The starting design is a 68-residue minibinder that pairs its first strand with a strand of the target and rests its first helix against a neighboring loop. The target is an Imm50 family immunity protein from Streptomyces.

Target sequence: MNGSDWASILGESRFLGELYAGGSPAPEQCELFYVHLDERGDSATLGFETRVLPAAPRPEWREKPYNRFEFYVLLGGLTGFVADGWGSSEAASFDVSVVSDKEIAVRLGSGQGGMRFRASSIRVARTRVYLAAQAP

Starting design: MREEVERIFEAALKALREKKDPGWIEFNKDKRILTYGYYRDGKEIIVEVDFDENGRIVDVKKRVEPAR

Structure prediction before any mutation:
Amino acid sequence: MNGSDWASILGESRFLGELYAGGSPAPEQCELFYVHLDERGDSATLGFETRVLPAAPRPEWREKPYNRFEFYVLLGGLTGFVADGWGSSEAASFDVSVVSDKEIAVRLGSGQGGMRFRASSIRVARTRVYLAAQAP
Amino acid sequence: MREEVERIFEAALKALREKKDPGWIEFNKDKRILTYGYYRDGKEIIVEVDFDENGRIVDVKKRVEPAR
């Protein structure tokens, strides 16, 4: 399942839009590899990696070979948290929808399991490229 | 990910939902590390779980630090 507002959010110029010439990698092209949840800060950080490389990479990235792009989605003001277990690590299990100007609905996981919550803020941070060993 | 790591993650997540002992969870699939912490009696209890590529637990370390 694809996130319904993934492309419109991550494709913003202040997020991934400049790196991907006005777009973003598709949700099914991204692997969720990092999760951090902090109750005291009412926050979540989700780390994604993808083999779909930026079309407009930063100049400093061209100095070394790379085959992966990594970015983090930072969610703040978490409410309505529901969890039934941890499911798939793929971004295809990640669904994000704009509910209103200040409320984003987030779902992680597959089938009936996973995590759901609302967030009042979202941003992309800590972008980088790196060289990983190719898997078959 | 495999059953043991998933069970530990779910237990930590449940504790966060109940809000009895505020805490945090950090999972990194590439490093194969699951860490969680909680606060009790002015202390931060931190548990680090290492697992292999098949999701089996290969090490568990616990430490106690002063709460922040």

All structures and binding effects described here come from computer prediction, not from experiments. Each round makes a substitution in the template, the best design so far. Residues belong to the binder unless marked as the target's.

## Round 1

Problem: What does L16->Y do in the helix?

Solution: The design is predicted to bind better and becomes the template. Tyrosine keeps leucine's contacts with target L37 and E39 and adds target D38 and F81, probably because its larger ring spans more surface.

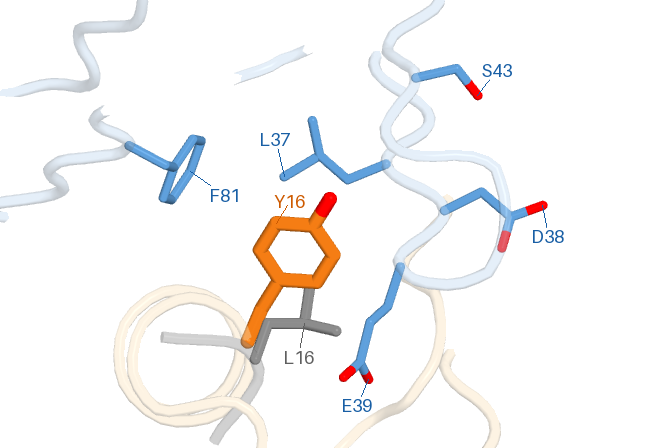
L16->Y near target L37, E39 and F81, with the old side chain gray, the new one orange and target residues blue. Only one of the repeated predictions is pictured each time, with dashes for its possible hydrogen bonds; the description keeps to bonds found in a majority of the models.

## Round 2

Problem: How does the helix substitution E10->Y fare?

Solution: It is predicted to destabilize the complex. Contact shifts from target G85 to target W86, which F9 stops touching, while Y16 loses target D38 and F81. The new ring may compete with F9.

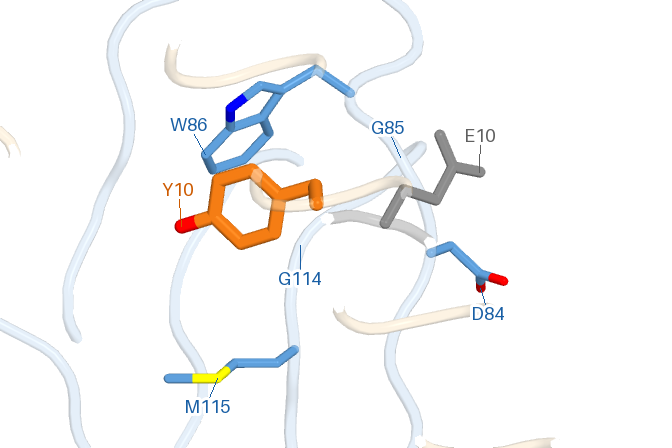
E10->Y beside target G85 and W86.

## Round 3

Problem: What follows from R17->L, further along the helix?

Solution: Worse binding is predicted. Leucine keeps arginine's contact with target F81 and adds target A83 and M115, but L13 loses target M115 and Y16 loses target D38 and F81. Its gains seem to come at its neighbors' expense.

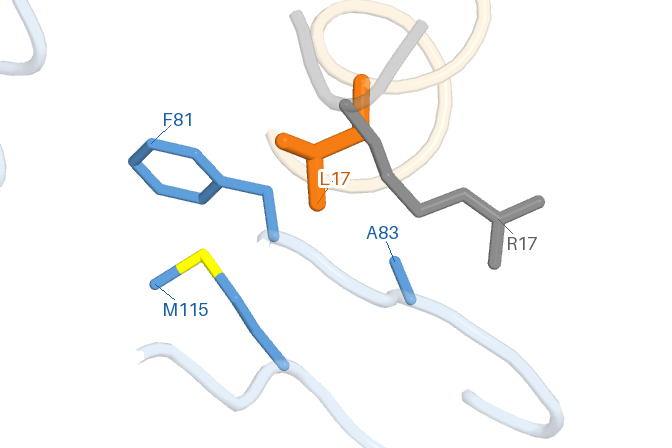
R17->L near target F81, A83 and M115, with the old binder overlaid on the new pose.

## Round 4

Problem: How does F9->K in the helix affect the complex?

Solution: The model predicts strong destabilization. Phenylalanine lies against target V35 and W86; lysine retains only the latter, and L13 loses target M115. A charged group probably suits this hydrophobic patch poorly.

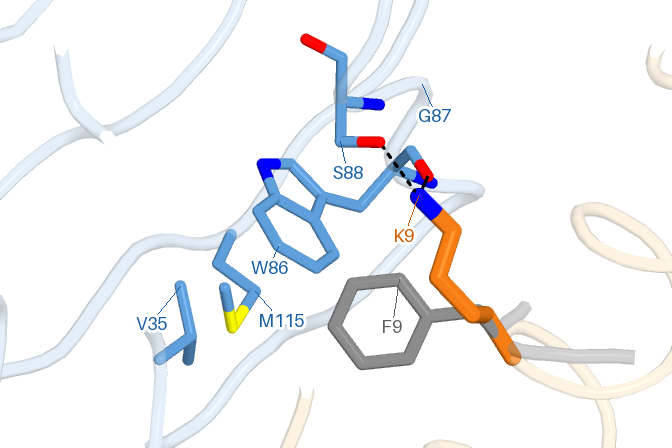
F9->K with target V35, W86 and M115.

## Round 5

Problem: What happens with E26->T in the first strand?

Solution: This substitution is predicted to stabilize the complex and joins the template. Threonine still touches target Y34 but moves the hydrogen bond from there to target H36, which W24 and I25 now also engage. Threonine's preference for strands may help.

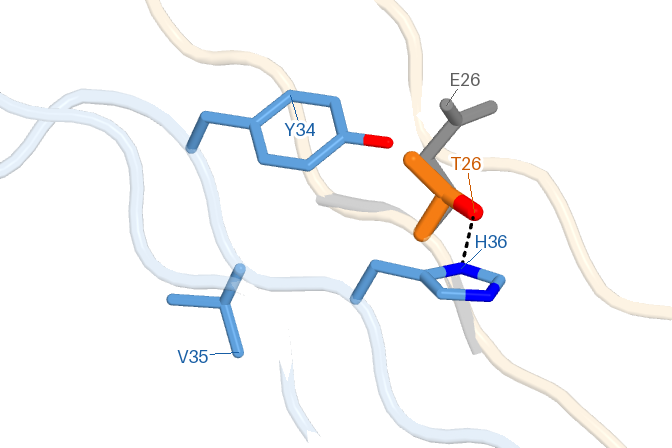
E26->T opposite target Y34 and H36.

## Round 6

Problem: What does G23->K do in the same strand?

Solution: The variant is predicted to bind worse. Lysine keeps the backbone hydrogen bond to target E39 and adds a salt bridge with it, so the contacts do not explain the result. Glycine may allow a backbone shape that lysine resists.

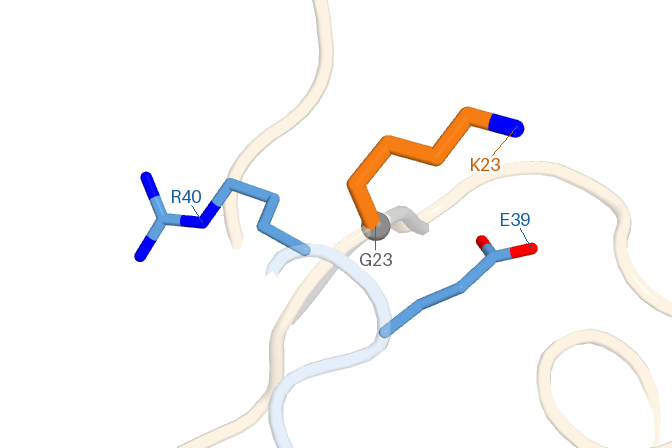
G23->K near target E39 and R40.

## Round 7

Problem: How does K29->T fare in the loop after this strand?

Solution: Predicted binding worsens. Threonine hydrogen-bonds to the backbone of target F33 but gives up lysine's packing on that residue and its salt bridge with target E31. The shorter, neutral side chain probably cannot replace either.

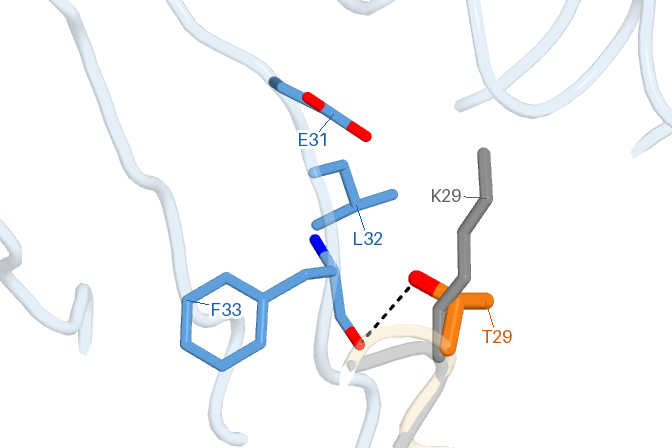
K29->T beside target E31 and F33.

## Round 8

Problem: What is the effect of E6->R, early in the helix?

Solution: The design is predicted to bind far worse. Glutamate rests on target G87, whereas arginine only grazes target G87 and S88. The longer side chain may fit poorly, though this small contact change hardly explains so large a drop.

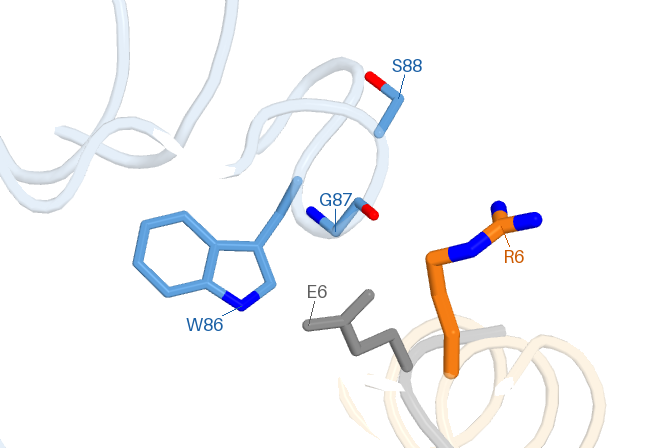
E6->R near target G87 and S88.

## Round 9

Problem: What comes of F27->H in the first strand?

Solution: It is predicted to destabilize the complex greatly. Backbone pairing with target V35 survives, but E6, F9 and L13 lose their respective contacts with target G87, V35 and M115. Phenylalanine may position the helix in a way the more polar histidine cannot.

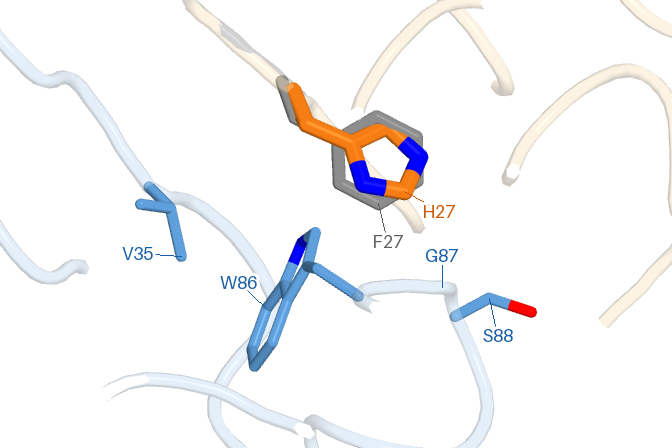
F27->H with target V35, W86 and G87.

## Round 10

Problem: How does the helix substitution E6->W compare with the template?

Solution: Much worse binding is predicted. Tryptophan touches target W86 instead of target G87, and Y16 loses its contact with target D38 and its hydrogen bond to target E39. As with arginine, extra bulk may unsettle the fit.

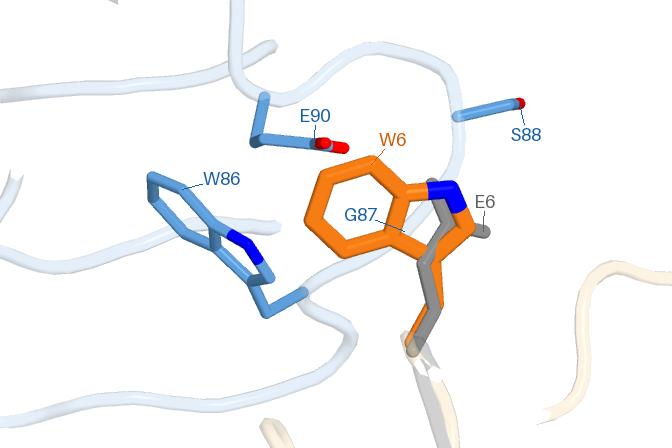
E6->W beside target W86 and G87.

## Round 11

Problem: What does Y16->Q do in the helix?

Solution: This variant is predicted to bind far worse. Tyrosine covers target L37, D38, E39 and F81 and hydrogen-bonds to the target backbone, while glutamine makes no lasting contact. Polarity without a hydrophobic body appears insufficient.

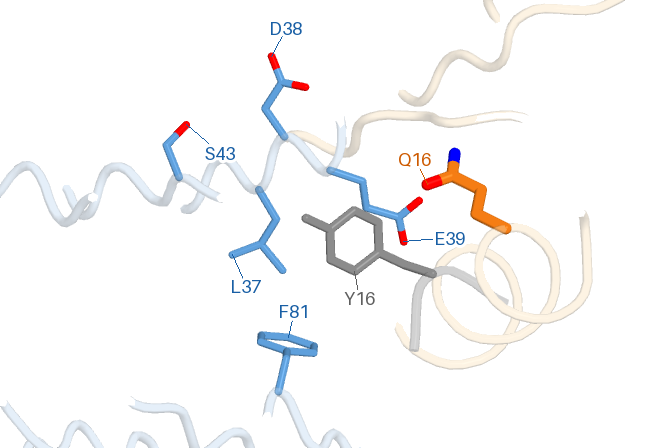
Y16->Q near target L37, D38, E39 and F81.

## Round 12

Problem: What happens with L13->F, midway along the helix?

Solution: The complex is predicted to be much less stable. Phenylalanine keeps target A83 and trades target M115 for target L37 and F81, while Y16 loses target F81 and E10 loses target G85. The ring likely crowds its neighbors.

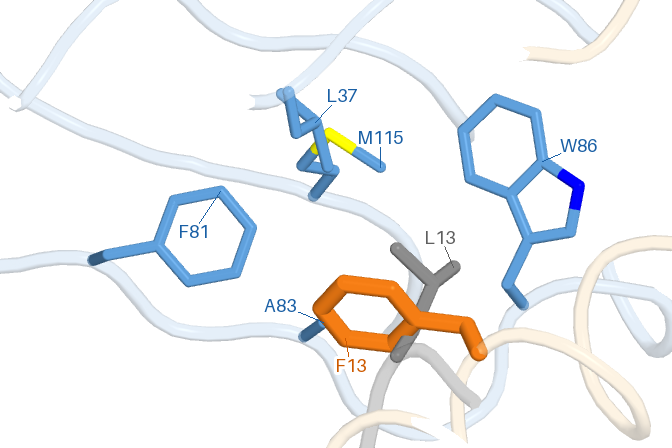
L13->F among target L37, F81, A83 and M115.

## Round 13

Problem: How does I25->V fare in the first strand?

Solution: It is predicted to worsen binding. Valine keeps the backbone pairing with target L37 and packs against it, but the hydrogen bond to target H36 disappears, as does that of Y16 to target E39. The smaller side chain may shift the strand.

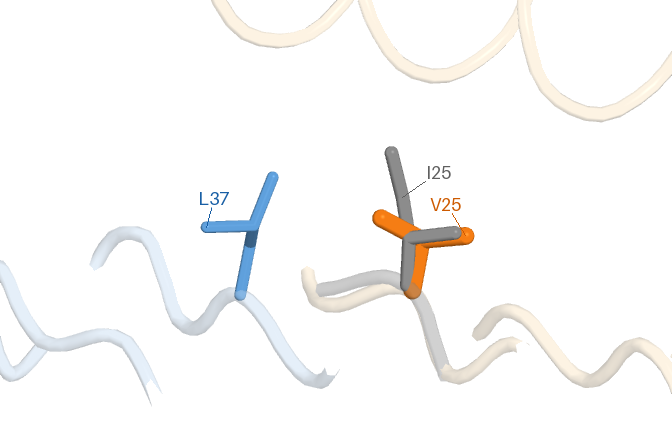
I25->V beside target L37.

## Round 14

Problem: What follows from D30->H in the loop after the first strand?

Solution: Better binding is predicted, and the template takes on H30. Aspartate sits near the like charge of target E49. Histidine packs against that residue, keeps touching target F33 and hydrogen-bonds to target E31. Both relief of repulsion and the new contacts plausibly contribute.

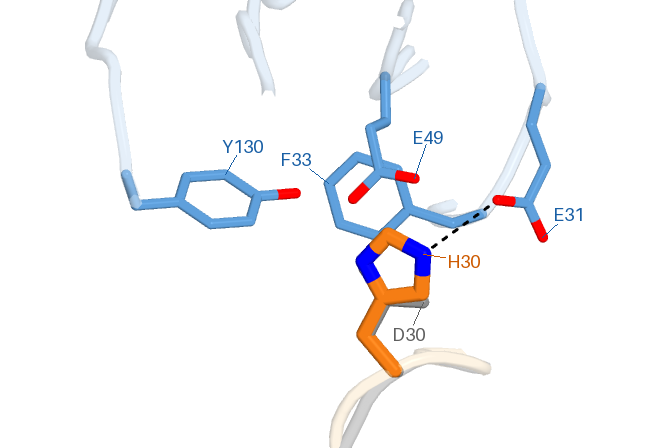
D30->H with target E31, F33 and E49.

## Round 15

Problem: What is the effect of the strand substitution F27->Y?

Solution: The design is predicted to bind worse. Backbone pairing with target V35 is unchanged, so the contacts offer no explanation. As with histidine, added polarity may be unwelcome here.

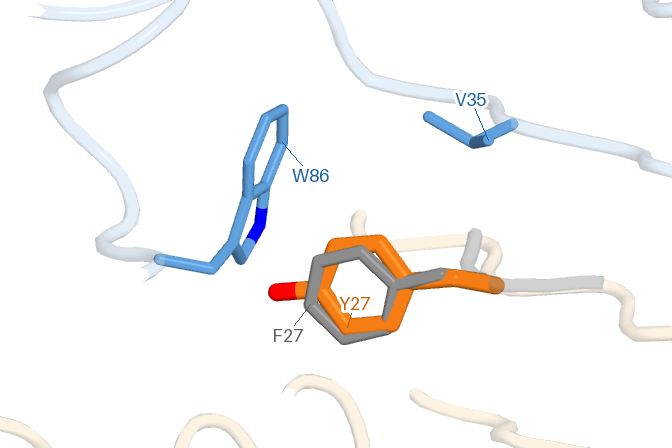
F27->Y near target V35 and W86.

## Round 16

Problem: What does R2->L do near the binder's amino terminus?

Solution: It is predicted to destabilize the complex. Neither residue holds a stable contact with the target. E6 loses target G87, but the cause is unclear.

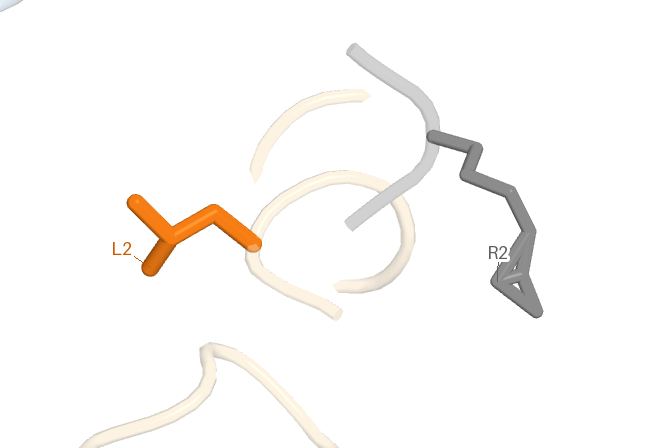
R2->L, with the old binder overlaid on the new pose and no target residue close enough to draw.

## What the target wants

The best design carries L16->Y/E26->T/D30->H and is predicted to bind far better than the start, with a confidently modelled interface.

Final design: MREEVERIFEAALKAYREKKDPGWITFNKHKRILTYGYYRDGKEIIVEVDFDENGRIVDVKKRVEPAR

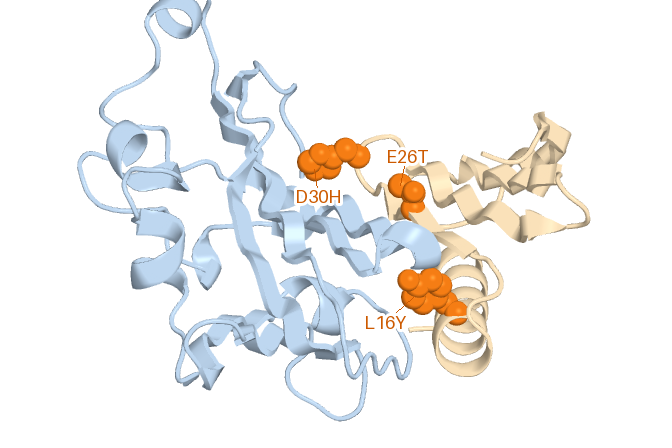
The final complex, with the target pale blue, the binder pale orange and the side chains from L16->Y/E26->T/D30->H as orange spheres.

The predictions favor a backbone that pairs through G23, I25, F27 and K29 with target E39, L37, V35 and F33. Along it, they prefer glycine at 23, isoleucine at 25, threonine at 26 facing target H36, and a nonpolar ring at 27. Near the acidic target E31 and E49, they favor lysine at 29 and histidine over aspartate at 30.

On the helix, they favor phenylalanine at 9 against target V35 and W86, leucine at 13 against target A83 and M115, and tyrosine at 16 for both packing and hydrogen bonding. They argue against extra bulk at 6, 10 or 13, a positive charge at 9, and replacing the arginine at 2 or 17 with leucine. New contacts tend not to improve predicted binding when they displace those of F9, L13 or Y16.